Biochemist: The target is a Pseudomonadota oxidoreductase probably involved in sulfite reduction, or possibly one domain of it: MKIIAASAAPASAETENTLQIANDADLAALAASGALQGVQRIELQFPKFTDGRAYSQALLLRRRYQFAGDIRATGDVLIDQLVHMHRSGFSSAVLAEGVDPTAAERQFARFQGFYQGDVLEPRPHFAREAA

The starting binder is a nanobody: QVKLQESGGGLVQPGESLTLSCAVSVRNFSDHEVGWYRQAPGKQREMVASIDPGGDITYLDSVKGRFTVSRDNTKNTVKLQMNSLKPEDTAIYYCNAKLFLPGAIPTYWGQGTQVTVSS

In silico complex, binder last:
Amino acid sequence: MKIIAASAAPASAETENTLQIANDADLAALAASGALQGVQRIELQFPKFTDGRAYSQALLLRRRYQFAGDIRATGDVLIDQLVHMHRSGFSSAVLAEGVDPTAAERQFARFQGFYQGDVLEPRPHFAREAA
Amino acid sequence: QVKLQESGGGLVQPGESLTLSCAVSVRNFSDHEVGWYRQAPGKQREMVASIDPGGDITYLDSVKGRFTVSRDNTKNTVKLQMNSLKPEDTAIYYCNAKLFLPGAIPTYWGQGTQVTVSS
């Protein structure tokens, strides 16, 4: 997952076709209207770090709508969320103002390794009814 | 397919004029805000001129009175008339189209056309 400093905000050199999506948007209506066609990057919004709607949007874009381009987290993006964003299908994130991108990359690698090395067990989900 | 194609860039002397044109292949062209951005080497991209669907026009302060943006909703084109060109107008000029949907803003760019005003 690409981590972008707030000061390196993506607009200055990028000419990629983008789609900004509000976190209350109707993805089915957007997909049916053709709004996803020709889009190279989708930008999803975190108005607060506790808002979970953008995670669900990213998952739907990847699984239901098969969007293969960049999905970017914007807004209140903090270090502790980066692993969950990656697992939800985000491929880039613009950090909130004042977050050090080098520290964020270091902690993302540690948090990703921590979850992968969790001693809770790599058990198959057949012992637990998975939704 | 969405496609924006710029033309009309080139090398000119200070004080001369150029007209940039952009063919915009989008559905419902008249519903888009359309316009021009530019980027000089080592600088951030900046809006030069835009026209919203209602016909309201916005210009960068440094080009007001020299540049005129227009759109033709029957030909799906956006034009930028650039008069009294200065060396500081040297940049790649990009055509842009934005559509303001409920809950989403698709944004489309052309490949850019080089404008060079000799010093």

Where do they meet?

Structural biologist: The nanobody's CDR3 runs along a target strand and adjoining loops. Its Gly103, Ile105 and Thr107 form backbone hydrogen bonds with target Ala22, Gln20 and Thr18, respectively, while framework residues meet target Glu14, Thr15 and Asn17. Numbering is sequential along each chain, not an antibody scheme. All structures and outcomes here come from computation rather than measurement.

Biochemist: What does the swap G103P do?

Structural biologist: It is predicted to weaken binding greatly. Gly103 bonds to the backbone of target Ala22, but with proline no reliable pose emerges. The ring may restrict the loop's shape.

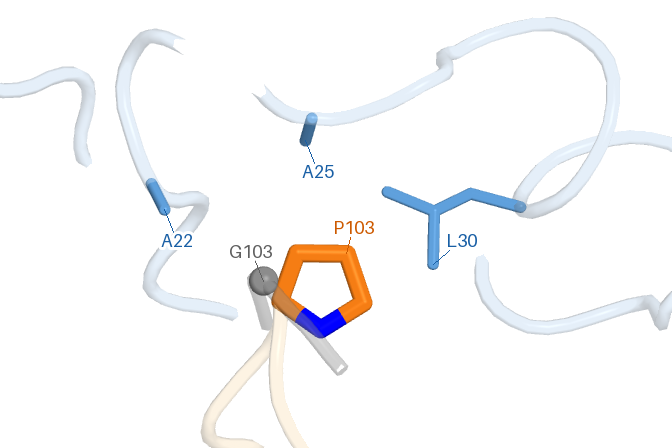
G103P near target Ala22, Ala25 and Leu30, with the old side chain gray, the new orange and target residues blue. Throughout, dashed lines are the polar contacts of just the one model drawn; the text counts only contacts that most of the models share.

Biochemist: And I105K?

Structural biologist: Predicted binding strengthens, making this candidate the current lead. Lysine keeps the backbone bond to target Gln20 and also rests against that residue, although framework Tyr94 loses target Thr15. A long, polar-tipped side chain may suit glutamine better than isoleucine does.

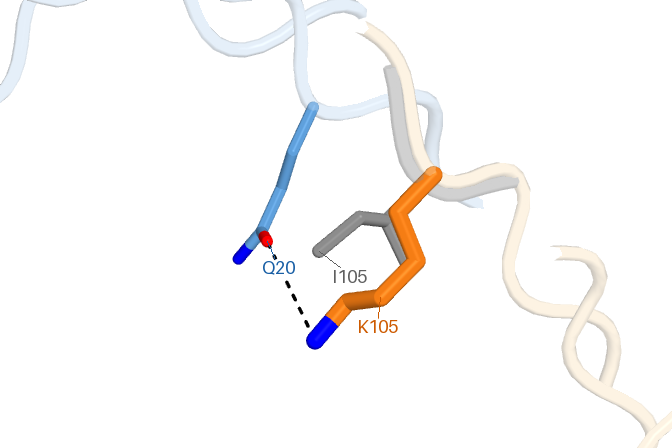
I105K beside target Gln20.

Biochemist: What about T58I, P102I and P106L together?

Structural biologist: They are predicted to strengthen binding, and all carry forward. Leu106 retains proline's contact with target Leu19 and adds Ala35, while Ile102 newly grazes target Leu30. Position 58, in CDR2, has no lasting contact either way. Extra hydrophobic packing may help, but no swap is isolated.

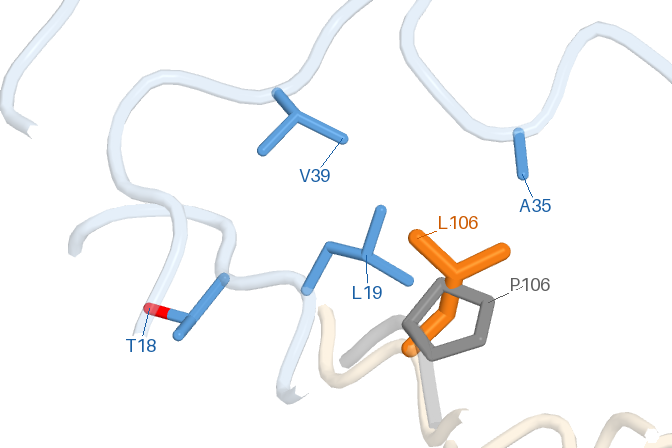
P106L among target Thr18, Leu19, Ala35 and Val39.

Biochemist: How do L101F, G103D and L106F fare?

Structural biologist: Modelled binding weakens sharply. In the lead, Leu101 meets target Leu30, Gly103 target Ala22, and Leu106 target Leu19 and Ala35. This candidate cannot be placed reliably, so crowding by the rings or trouble from the new charge remains conjecture.

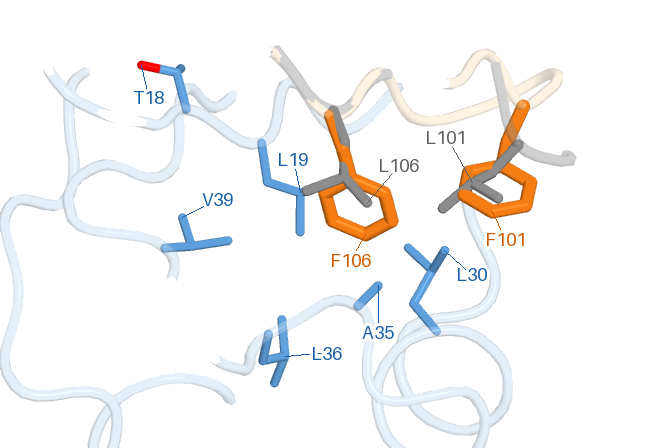
L106F and L101F, overlaid on the earlier pose, with target Thr18, Leu19, Leu30, Ala35, Leu36 and Val39.

Biochemist: What comes of L99M?

Structural biologist: Predicted binding is essentially unchanged, so the lead stays. Neither side chain at this CDR3 position consistently reaches the target.

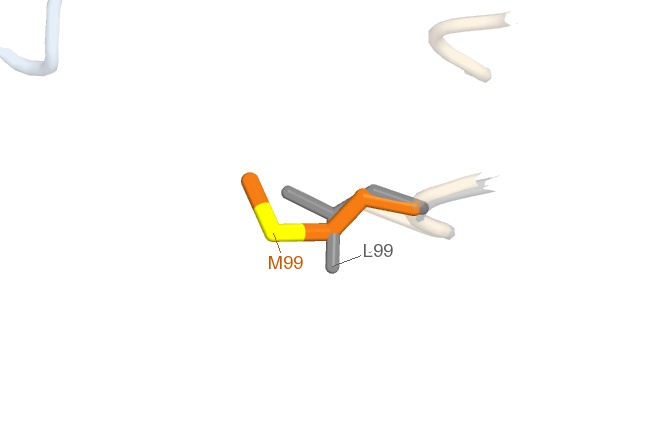
L99M, with no target residue close enough to draw.

Biochemist: And L101H?

Structural biologist: That is predicted to weaken binding. Leucine lies against target Leu30, on a helix, and histidine loses the contact. A polar ring is probably a poorer partner for that hydrophobic side chain.

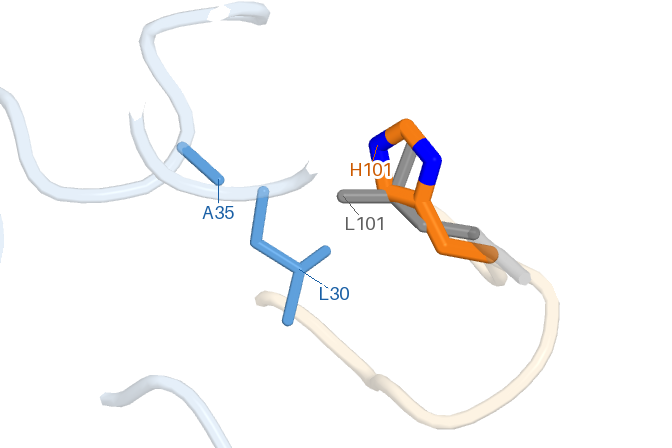
L101H near target Leu30 and Ala35.

Biochemist: What about I57D with L106V?

Structural biologist: The pair is predicted to strengthen binding and becomes the current lead. Where leucine pressed against target Leu19 and Ala35, the smaller valine brushes those plus Thr18 and Val39. Position 57, in CDR2, stays out of steady contact. In the framework, Val2 gains target Gly38, while Tyr94 loses its previously regained contact with target Thr15. The binder may settle more comfortably, though either swap could be responsible.

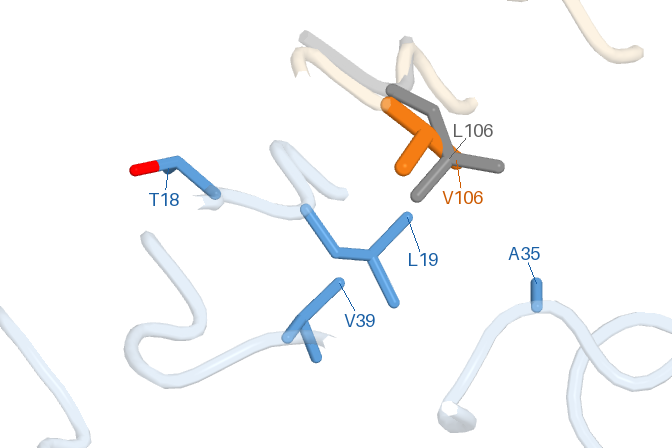
L106V among target Thr18, Leu19, Ala35 and Val39.

Biochemist: What happens with L101G, I102A and A104I?

Structural biologist: Binding is predicted to be much weaker. Positions 101 and 102 both lose target Leu30, although Ile104 touches it as alanine did. Binder Val2 also loses target Gly38. Added bulk at 104 apparently cannot replace the hydrophobic cover removed nearby.

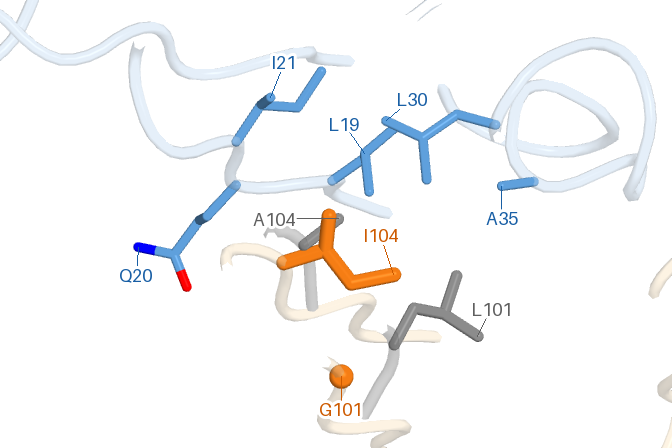
A104I and L101G with target Leu19, Gln20, Ile21, Leu30 and Ala35.

Biochemist: And I102M with Y108F?

Structural biologist: Together they weaken predicted binding. Methionine lies against target Ala29 and Leu30, where isoleucine only grazed the latter, and phenylalanine keeps tyrosine's contact with target Asn17. Packing also increases at target Leu19 and Ile21, so the contacts don't explain the decline.

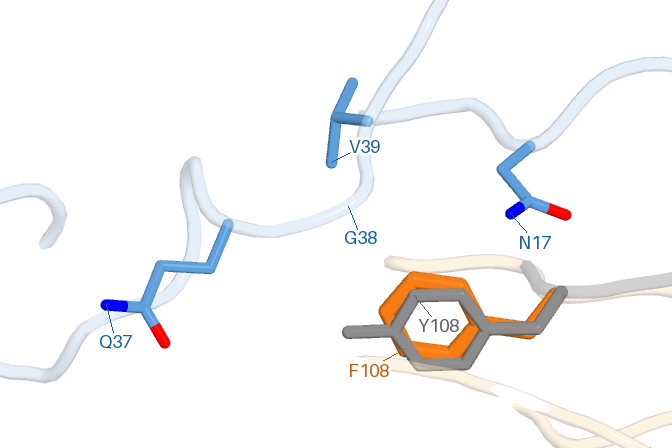
Y108F near target Asn17, Gln37, Gly38 and Val39.

Biochemist: How about R27Y and G103R?

Structural biologist: Predicted binding holds about level, and neither is kept. Tyr27, in CDR1, gains a contact with target Gly34. Arg103 preserves the backbone bond to target Ala22, leans on Ala22 and Ala25, and forms a salt bridge with target Asp24. The cost of ordering and desolvating arginine may offset these additions.

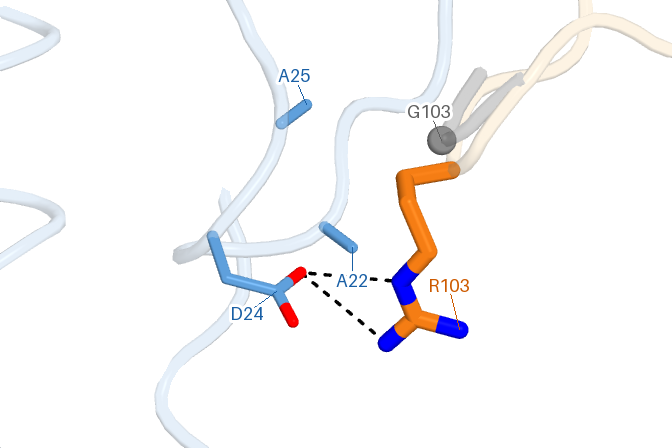
G103R beside target Ala22, Asp24 and Ala25.

Biochemist: What does G103P do alongside Y108F?

Structural biologist: This candidate is predicted to weaken binding severely. Pro103 keeps the backbone bond to target Ala22 and adds packing there and at Ala25, while Phe108 still meets target Asn17. However, binder Leu101 loses target Leu30, perhaps because proline reshapes the loop.

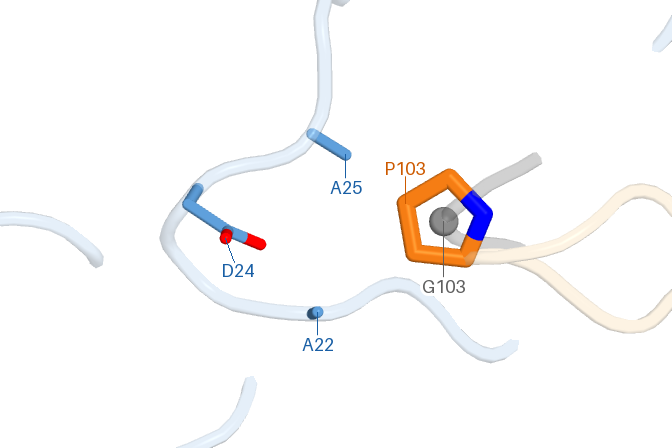
G103P beside target Ala22, Asp24 and Ala25.

Biochemist: And K105H?

Structural biologist: Weaker binding is predicted. Histidine keeps lysine's backbone bond to target Gln20 and adds packing and further hydrogen bonding to it. Those contacts don't account for the loss; lysine's charge or flexibility may matter.

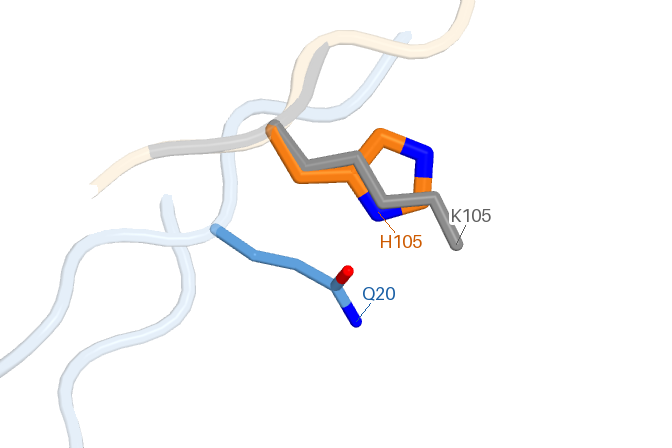
K105H beside target Gln20.

Biochemist: What about L101Y, V106Y and T107Y?

Structural biologist: Expected binding falls steeply. The original residues meet target Leu30, the patch around Leu19, and the Thr18 backbone, respectively, whereas the tyrosines yield no dependable pose. They may be too bulky, but their effects cannot be separated.

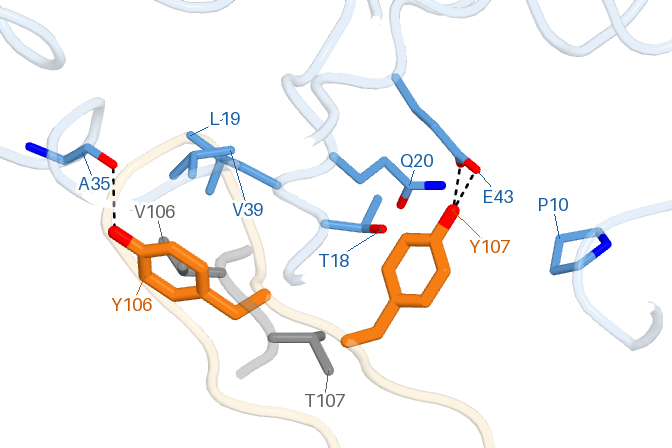
V106Y and T107Y with target Pro10, Thr18, Leu19, Gln20, Ala35, Val39 and Glu43.

Biochemist: How does Y108N fare?

Structural biologist: It is predicted to weaken binding. Asparagine still rests against target Asn17 and adds a hydrogen bond to it, but binder Val2 loses target Gly38. Tyrosine's large ring may support the surrounding interface in a way a small amide cannot.

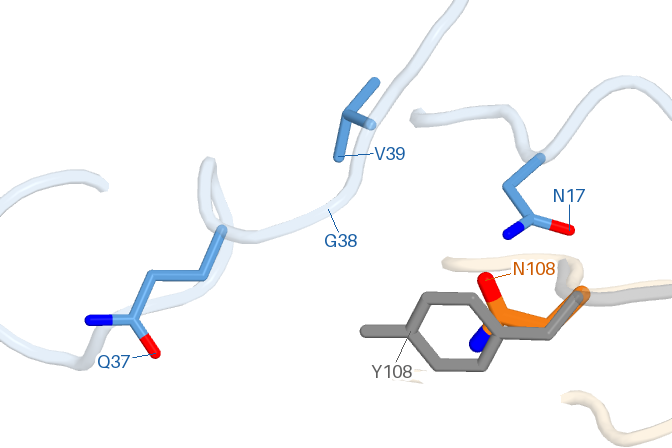
Y108N near target Asn17, Gln37, Gly38 and Val39.

Biochemist: And G103L with Y108V?

Structural biologist: The prediction is far weaker binding. Leu103 keeps the backbone bond and lies against target Ala22, Asp24 and Ala25, but Val108 only skims target Asn17. Binder Val2 and Leu101 lose target Gly38 and Leu30, respectively. Those losses plausibly outweigh the new packing.

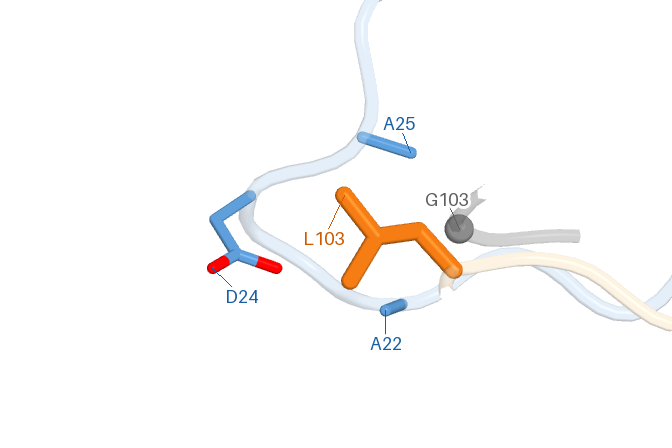
G103L beside target Ala22, Asp24 and Ala25.

Biochemist: What does I102P do?

Structural biologist: It makes little difference to predicted binding, so isoleucine stays. Both residues just brush target Leu30. This suggests that P102I contributed little to the earlier gain it shared with T58I and P106L.

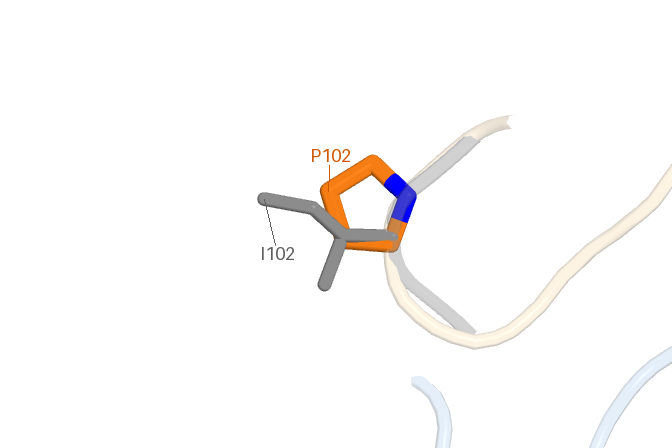
I102P, with no target residue close enough to draw.

Biochemist: And V106R?

Structural biologist: That swap is predicted to weaken binding greatly. Replacing valine's light contacts, arginine presses on target Leu19 and Val39 and hydrogen-bonds to the backbones of target Ala35, Gln37 and Gly38. Binder Gln44 and Ala104 gain contacts too, but Val2 loses target Gly38, and framework Trp109 loses its backbone bond to target Asn17. Fitting a long, charged residue into this largely hydrophobic patch may shift the binder.

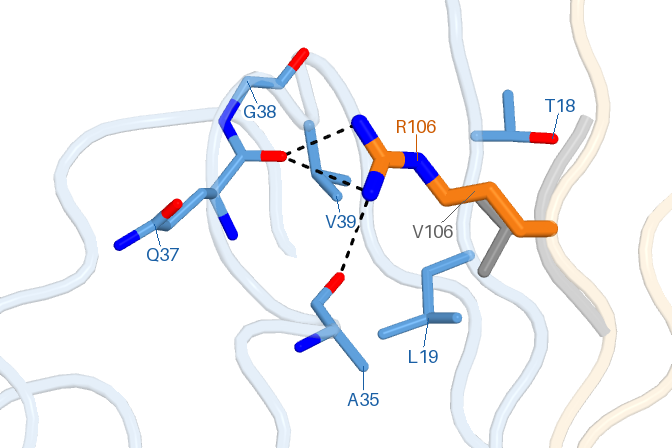
V106R among target Thr18, Leu19, Ala35, Gln37, Gly38 and Val39.

Biochemist: Which design is best overall?

Structural biologist: The one carrying I57D, T58I, P102I, I105K and P106V relative to the start, with far stronger predicted binding: QVKLQESGGGLVQPGESLTLSCAVSVRNFSDHEVGWYRQAPGKQREMVASIDPGGDDIYLDSVKGRFTVSRDNTKNTVKLQMNSLKPEDTAIYYCNAKLFLIGAKVTYWGQGTQVTVSS

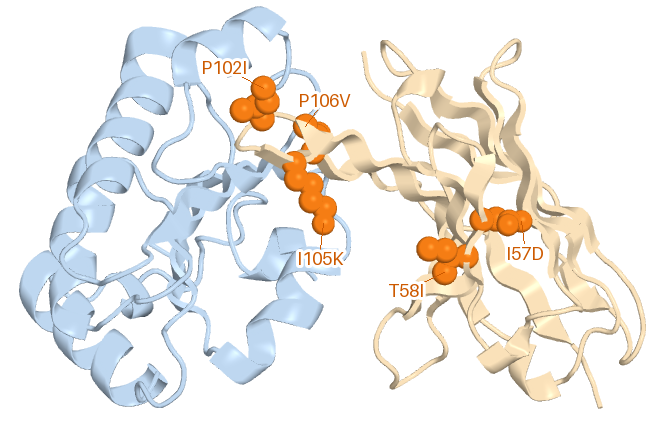
The final complex, with the target pale blue, the binder pale orange and side chains that differ from the start as orange spheres.

Biochemist: So what does this target want from a binder?

Structural biologist: The predictions favor a CDR3 whose backbone at 103, 105 and 107 pairs with target Ala22, Gln20 and Thr18. Framework Arg45 and Trp109 support it around target Glu14 and Asn17, as does Val2 at target Gly38.

Among side chains, they favor hydrophobic Leu101, alongside Ala104, against target Leu30; lysine over isoleucine or histidine at 105; a modest aliphatic residue such as valine at 106; and tyrosine at 108 against target Asn17. Glycine suffices at 103, while 99 and 102 show some tolerance.

They disfavor proline at 103, histidine at 101, arginine at 106 and asparagine at 108. Aromatic rings at 101 and 106 also look risky, though that evidence comes only from combined swaps. Extra hydrogen bonds do not reliably improve predicted binding, especially when existing contacts are lost along the way.